The target is DNA ligase from Eubacteriales, possibly a single domain of it: MLKQPERESRNVNDFFYEMEGRQIQKMNKVLAGVELTKAEERTLMWLAGWEESTVDHLLSVIEKTARIRAEKKGGYAHK

The starting antibody Fv, numbered sequentially along each chain: VH: QITLKESGPTLVKPTQTLTLTCTVSGFSLTYAEVHWIRQPPGKALEWLGVINPAGLDLYNAAFMSRLTITKDNSKNQVVLTMNNMDPVDTATYYCARDGGPEGAFDYWGQGTLVTVSS VL: DIQMTQSPSSLSASVGDRVTITCKASQDIDKYLAWYQQKPGKAPKLLIYDASTRFTGVPDRFSGSGYGTDFTFTISSLQPEDIATYFCQQADSYPYTFGQGTKLEIK

Modelled complex:
Amino acid sequence: MLKQPERESRNVNDFFYEMEGRQIQKMNKVLAGVELTKAEERTLMWLAGWEESTVDHLLSVIEKTARIRAEKKGGYAHK
Amino acid sequence: QITLKESGPTLVKPTQTLTLTCTVSGFSLTYAEVHWIRQPPGKALEWLGVINPAGLDLYNAAFMSRLTITKDNSKNQVVLTMNNMDPVDTATYYCARDGGPEGAFDYWGQGTLVTVSS
Amino acid sequence: DIQMTQSPSSLSASVGDRVTITCKASQDIDKYLAWYQQKPGKAPKLLIYDASTRFTGVPDRFSGSGYGTDFTFTISSLQPEDIATYFCQQADSYPYTFGQGTKLEIK
């Protein structure tokens, strides 16, 4: 799970700090159950500082890829 | 070509507010952080603060009561405002880009010397 | 704040010499350390990031190593154009902090 830093020295823009928090929550939801390396966490925290639409599009691609991989593994689902 | 250039006054009187503008070219402020860093004559560099692509501004605690960093993505400009200038604030002021998660400054402006004296 | 201590403060060497500069962090900064070259009156230039990765266009004679608190920057064969001040920067946490620099001169 990614954790938002306290960012004690951000004294001006609670709007953007709260936006970063929402980006991290979105990432944690999409990446639930994934073990992240320290470098992966650092890169994801950096991406949380991008605009919301950019992050949304990246997470959508990750979700689509995961669905494709799951479908390939379970091509003969017993129904 | 990636460039950054600082502009603003080079002489400021004590107690006045310094406003510096960093104009960038060759990259978008929507995917790179811009930092402000200063170097007092003959001394080490000091990190002042950053503004990230989404607009979150963060500051060195030693300066945060006097600093504001803002940006306008459409004008390719990042603005540093520093209140209550003092002669100890005399330094070369740089803006610099951090284009990845590494936290390293790959491109710097040429710097502008700001002198604070009566 | 993380303090960065460089050694030596100044260094004089001959063309062709191997030059070594060290940087010590006051706490563990993983690999998140950069090295810069600064010539008088000019902005710093990035040489090395992530302790050991050369920035694009940086000659092979420049290298870095280290992890945690102890970091080393090496020029394998000193060239006349390498006269400058060199300094490290930690990128582990804000505020980013810089070493005081090592002034390198040619004998």

Every structure and binding outcome here is computed, and none is measured.

Does a variant with light-chain p.Asp30Ile and p.Tyr32Val retain, exceed or fall short of the starting design's binding? It is predicted to fall far short. Light-chain Asp30 only grazes target Lys38, while Tyr32 rests against target Arg42. The variant cannot be placed reliably on the target, perhaps because valine offers the arginine no broad aromatic face.

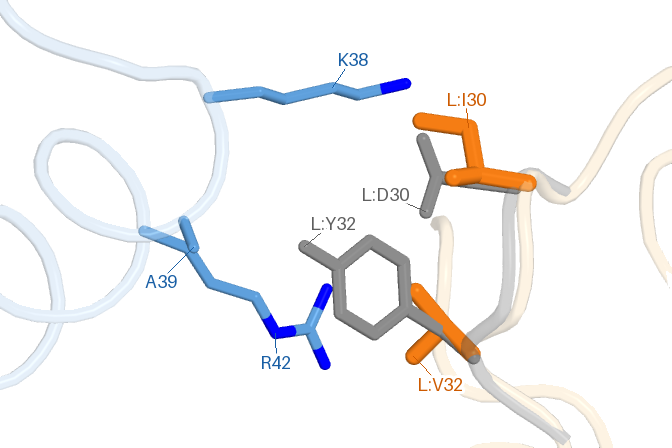
Light-chain p.Asp30Ile and p.Tyr32Val are overlaid on the earlier pose, with old side chains gray, new ones orange and target Lys38, Ala39 and Arg42 blue. These views use one predicted model apiece and draw its polar contacts as dashes; the text counts only contacts that most of the models share.

Is heavy-chain p.Gly99Leu with light-chain p.Tyr32Trp favourable or unfavourable for binding? Strongly unfavourable, by prediction. Heavy-chain Gly99 brushes target Trp46, and light-chain Tyr32 meets target Arg42. Both substitutions add bulk, but without a dependable model of the complex we cannot say which does the harm.

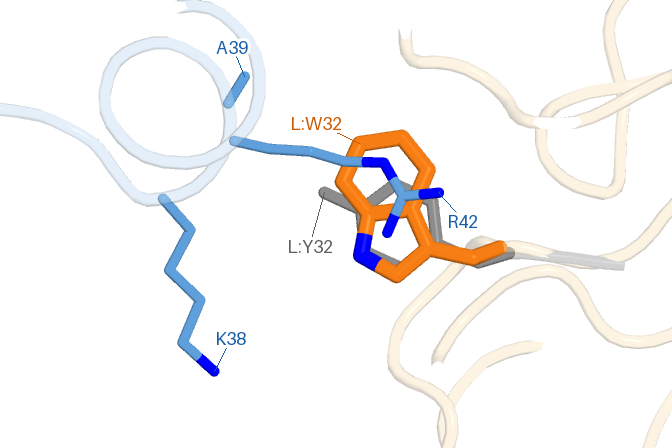
Light-chain p.Tyr32Trp appears with target Lys38, Ala39 and Arg42.

Are heavy-chain p.Tyr59Ser and p.Gly100Leu likely to gain or lose affinity? A large loss is expected. The original residues hydrogen-bond through their backbones, Tyr59 to target Ser9 and Gly100 to target Trp46. No trustworthy pose emerges afterwards; possibly the CDR-H3 loop needs a backbone shape that glycine adopts more easily than leucine.

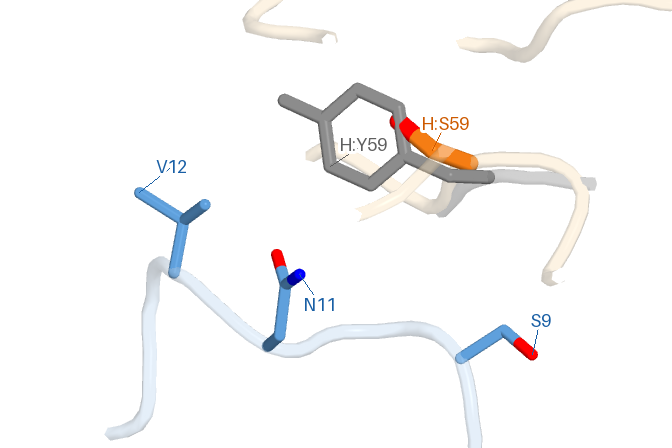
Heavy-chain p.Tyr59Ser is overlaid near target Ser9, Asn11 and Val12.

How does binding compare after heavy-chain p.Ala54Thr and light-chain p.Tyr32Arg? The prediction falls well below the start. Heavy-chain Ala54 shares a backbone hydrogen bond with target Gly49, a close approach that branched threonine might disturb. The new light-chain arginine might also repel target Arg42, though the variant's placement is too uncertain to check either idea.

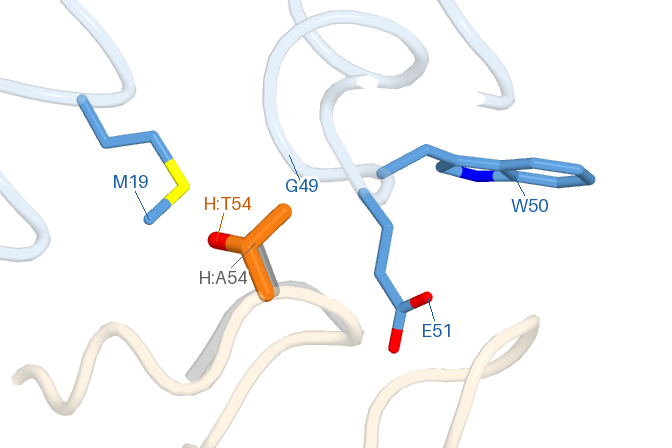
Heavy-chain p.Ala54Thr is superimposed beside target Met19, Gly49 and Trp50.

Do heavy-chain p.Ala54Lys and light-chain p.Tyr32Glu help or hinder binding? They are predicted to hinder it severely, leaving no credible pose. Glutamate could in principle pair with target Arg42, but it sacrifices the aromatic ring, and a long lysine may fit poorly beside target Gly49.

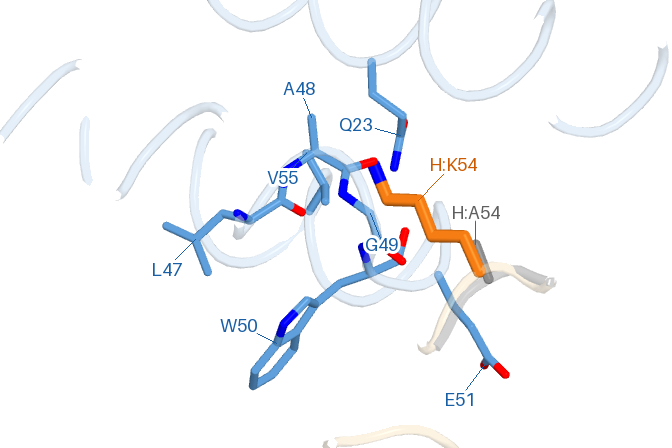
Heavy-chain p.Ala54Lys is overlaid near target Gln23, Gly49, Trp50 and Glu51.

Should affinity rise or fall with heavy-chain p.Tyr59His and light-chain p.Tyr32Trp? It is expected to rise. Light-chain Trp32 keeps the contact with target Arg42, using a larger ring system. Heavy-chain His59 trades the backbone bond to target Ser9 for one to Asn13 and lies against target Val12. Nearby, heavy-chain Ala54 and Leu56 reach target Met19 and heavy-chain Leu58 meets target Phe16, while heavy-chain Leu56 and Asp57 stop packing against target Tyr17 and Asn13, respectively.

Better hydrophobic packing may explain the gain, and both substitutions enter the best design so far. Since Trp32 is tolerated here, heavy-chain Leu99 becomes the likelier cause of the second round's loss.

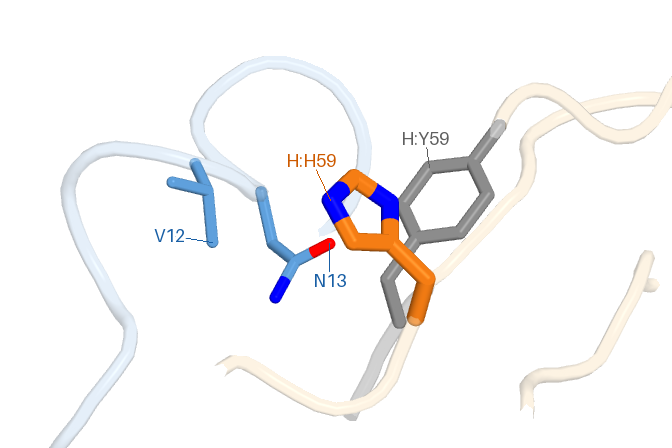
Heavy-chain p.Tyr59His appears with target Val12 and Asn13, the old binder laid onto the new pose.

Do heavy-chain p.Asn52Met and p.Pro101Leu match, beat or trail the best design so far? In predicted binding they trail it badly. Heavy-chain Asn52 touches target Phe16 and Gly49, while Pro101 nestles against target Arg42, Thr43 and Trp46 and hydrogen-bonds to that arginine through its backbone. The new contacts are unresolved, but proline's rigidity may be what holds the loop against this helix.

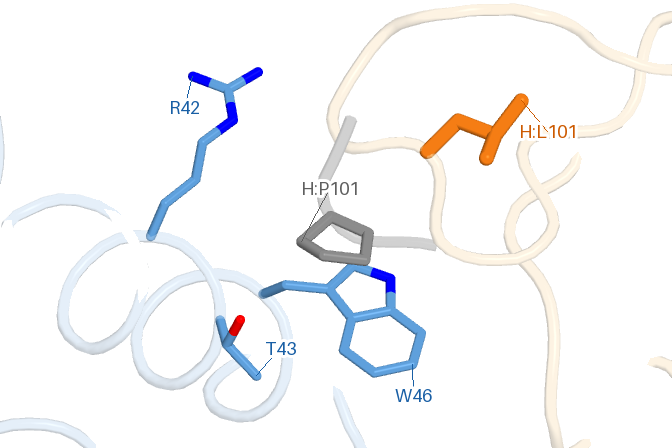
Heavy-chain p.Pro101Leu is superimposed beside target Arg42, Thr43 and Trp46.

Are heavy-chain p.Leu56Trp and p.Leu58Tyr favourable or unfavourable? Favourable for predicted binding, and both carry forward. Heavy-chain Leu56 touches target Phe16 and Met19, whereas Trp56 spans target Phe15, Met19, Gln23 and Glu52. Heavy-chain Tyr58 keeps leucine's contacts with target Asn13, Phe16 and Tyr17, adds Arg7, and hydrogen-bonds to Tyr17 and the Glu8 backbone.

Elsewhere, heavy-chain Ala54 exchanges target Met19 for Trp50, and heavy-chain Pro101 loses target Thr43. Large aromatics with polar groups seem to suit this partly greasy, partly polar surface, although neither can take sole credit.

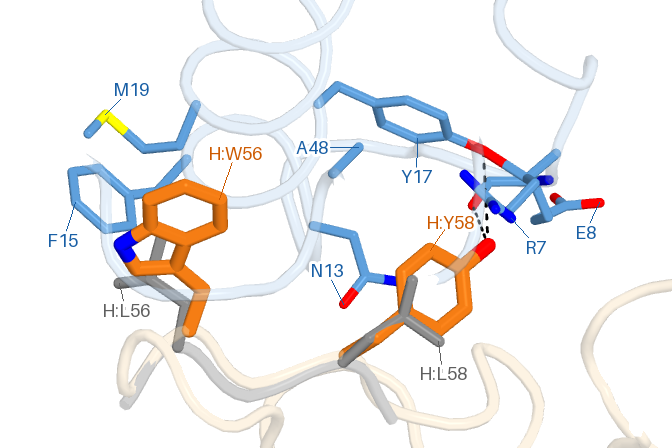
Heavy-chain p.Leu56Trp and p.Leu58Tyr appear with target Arg7, Glu8, Asn13, Phe15, Tyr17 and Met19.

Is affinity gained or lost with heavy-chain p.Ala54Asn and light-chain p.Ala91Tyr? Much of the computed affinity is lost, and no convincing pose remains. Both alanines make backbone hydrogen bonds, the heavy-chain one to target Gly49 and the light-chain one to target Arg42. Such close approaches may leave little room for larger side chains.

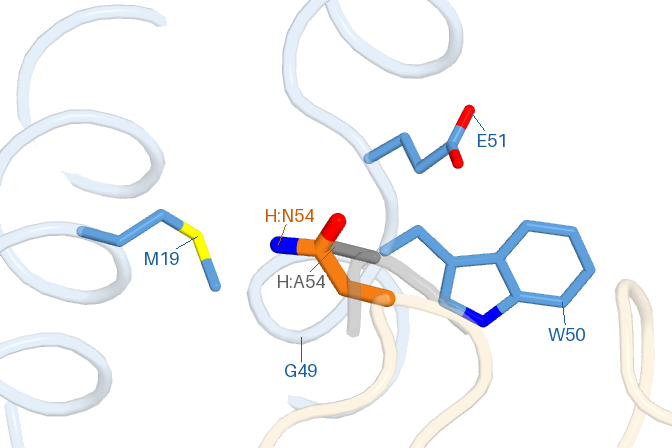
Heavy-chain p.Ala54Asn is drawn with target Met19, Gly49, Trp50 and Glu51.

Do heavy-chain p.Tyr58Ala and p.Gly99Asp retain, exceed or fall short of the best binding so far? They are predicted to fall short. Heavy-chain Ala58 reaches only target Val12 and Phe16 and lacks tyrosine's hydrogen bonds, while Asp99 skims target Trp46 as glycine does. Although heavy-chain Asn52 and Ala54 gain contacts, Trp56 loses target Gln23 and His59 its bond to target Asn13. The missing tyrosine seems the likelier cause.

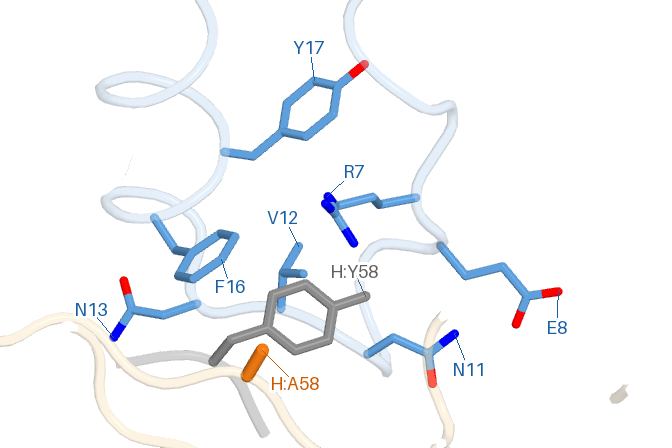
Heavy-chain p.Tyr58Ala appears with target Arg7, Val12, Asn13, Phe16 and Tyr17.

Do heavy-chain p.Gly100Leu and p.Pro101Leu work for or against binding? Heavily against it, in the prediction. The original pair makes backbone hydrogen bonds to target Trp46 and Arg42, whereas the variant has no reliable placement. Each leucine has already fared poorly with another partner, which suggests that this turn depends on glycine and proline for its shape.

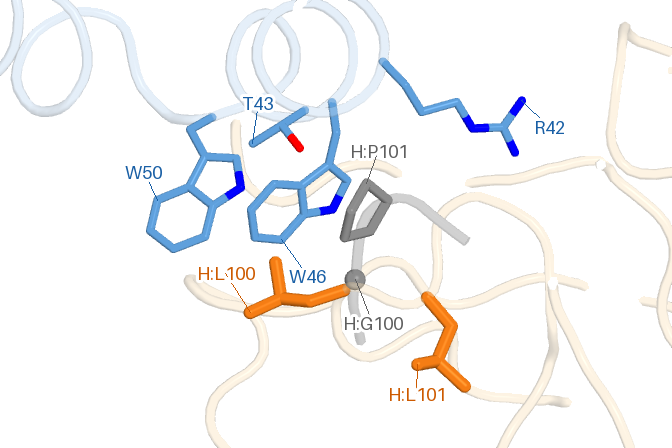
Heavy-chain p.Gly100Leu and p.Pro101Leu are overlaid near target Arg42, Thr43, Trp46 and Trp50.

Which way does affinity move with heavy-chain p.Pro101Ile and light-chain p.Asp92Gln? It is expected to drop sharply, with the pose left in doubt. Light-chain Asp92 scarcely reaches target Arg42, whereas heavy-chain Pro101 presses against target Arg42 and Trp46. Suspicion therefore falls on losing proline, for which hydrophobicity alone appears no substitute.

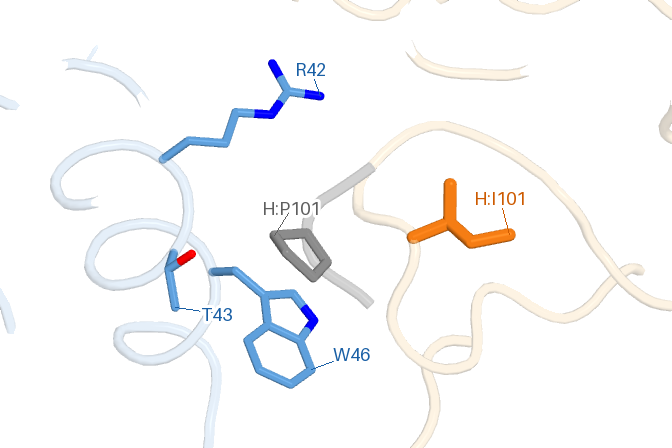
Heavy-chain p.Pro101Ile is superimposed beside target Arg42, Thr43 and Trp46.

Where do heavy-chain p.Thr30Ser and p.Tyr58Arg stand against the best design so far? Far below it in predicted binding. Heavy-chain position 30 stays at the fringe of target Trp50. Heavy-chain Arg58, however, exchanges tyrosine's network for a contact with target Val12 and brings its positive charge close to target Arg10.

The binder shifts, plausibly through repulsion. Heavy-chain Asn52 gains a hydrogen bond to target Gly49, but heavy-chain Ala54 loses its own, and heavy-chain Trp56 leaves target Gln23.

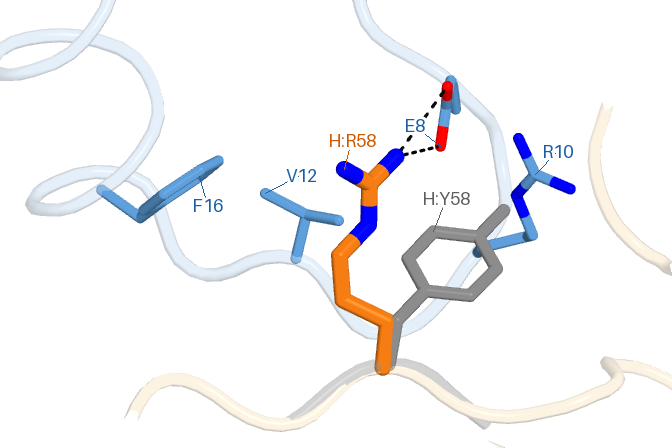
Heavy-chain p.Tyr58Arg appears with target Glu8, Arg10, Val12 and Phe16, the old binder laid onto the new pose.

Is heavy-chain p.Pro53Tyr with light-chain p.Asp30Gln favourable or unfavourable? Very unfavourable, as modelled. Heavy-chain Pro53 leans on target Trp50, and light-chain Asp30 by now forms a salt bridge with target Lys38. The variant's contacts are uncertain, but reshaping the loop or removing the negative charge could each be costly.

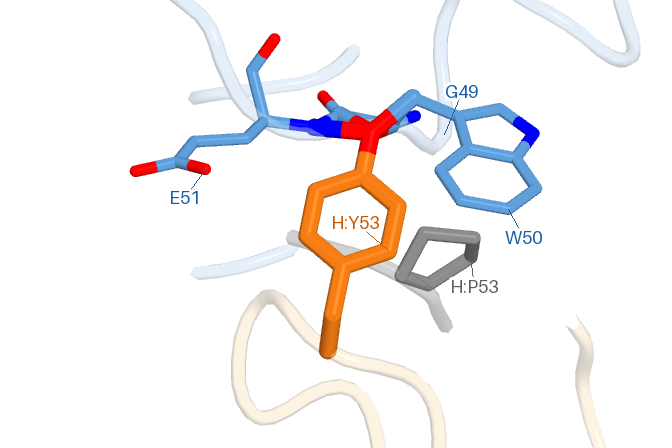
Heavy-chain p.Pro53Tyr is drawn with target Gly49, Trp50 and Glu51.

Are heavy-chain p.Tyr31His and p.Asp98Val likely to gain or lose affinity? A gain is predicted, and both are kept. Heavy-chain His31 lies against target Trp50 as tyrosine does. Heavy-chain Asp98 has no consistent partner on the target, whereas Val98 meets target Trp46. Heavy-chain Pro101 also regains target Thr43, though Tyr58 gives up its bond to target Glu8. A nonpolar side chain beside the tryptophan is a plausible benefit, but valine is never tested alone.

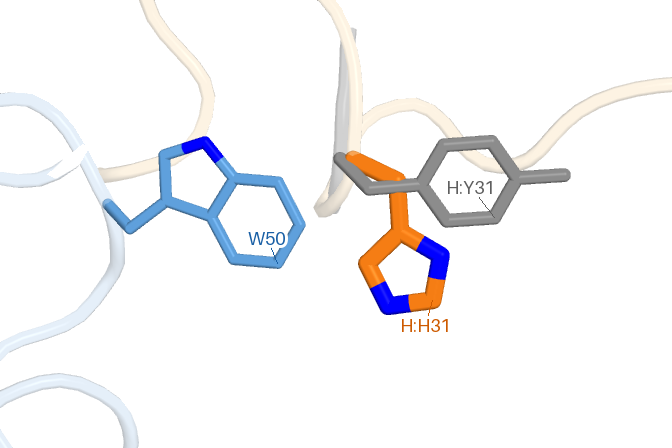
Heavy-chain p.Tyr31His appears beside target Trp50.

This variant is the best overall, with predicted binding far better than the start. It carries heavy-chain p.Tyr31His, p.Leu56Trp, p.Leu58Tyr, p.Tyr59His and p.Asp98Val, along with light-chain p.Tyr32Trp.

Its sequence: VH: QITLKESGPTLVKPTQTLTLTCTVSGFSLTHAEVHWIRQPPGKALEWLGVINPAGWDYHNAAFMSRLTITKDNSKNQVVLTMNNMDPVDTATYYCARVGGPEGAFDYWGQGTLVTVSS VL: DIQMTQSPSSLSASVGDRVTITCKASQDIDKWLAWYQQKPGKAPKLLIYDASTRFTGVPDRFSGSGYGTDFTFTISSLQPEDIATYFCQQADSYPYTFGQGTKLEIK

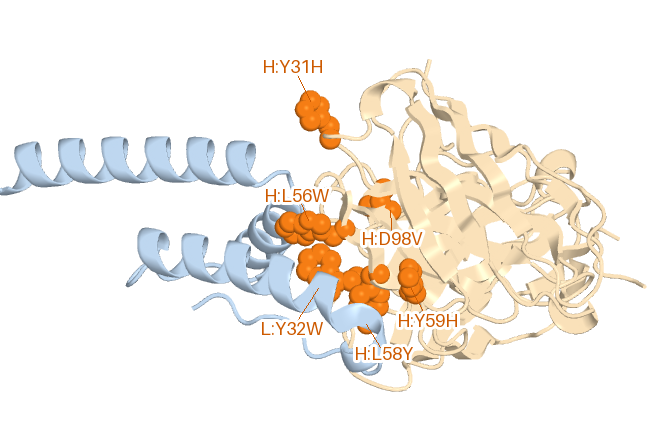
The final complex shows the target in pale blue, the binder in pale orange and side chains that differ from the start as orange spheres.

What, then, does this target want from a binder? The predictions favour large aromatics at heavy-chain 56 and 58, covering the target helix from Asn13 to Gln23, accompanied by histidine at 59. Around target Trp46 they favour heavy-chain Val98 and an intact Gly100–Pro101 turn. Around target Gly49 and Trp50 they favour a ring at heavy-chain 31, proline at 53 and a small alanine at 54. On the light chain, they favour an aromatic at 32 and alanine at 91 for target Arg42, with Asp30 facing target Lys38.

They argue against replacing either interface proline, putting leucine at heavy-chain 99 or 100, enlarging those alanines, removing the light-chain ring at 32, or making heavy-chain 58 small or positively charged. Because every round pairs two substitutions, each single-position preference remains an inference.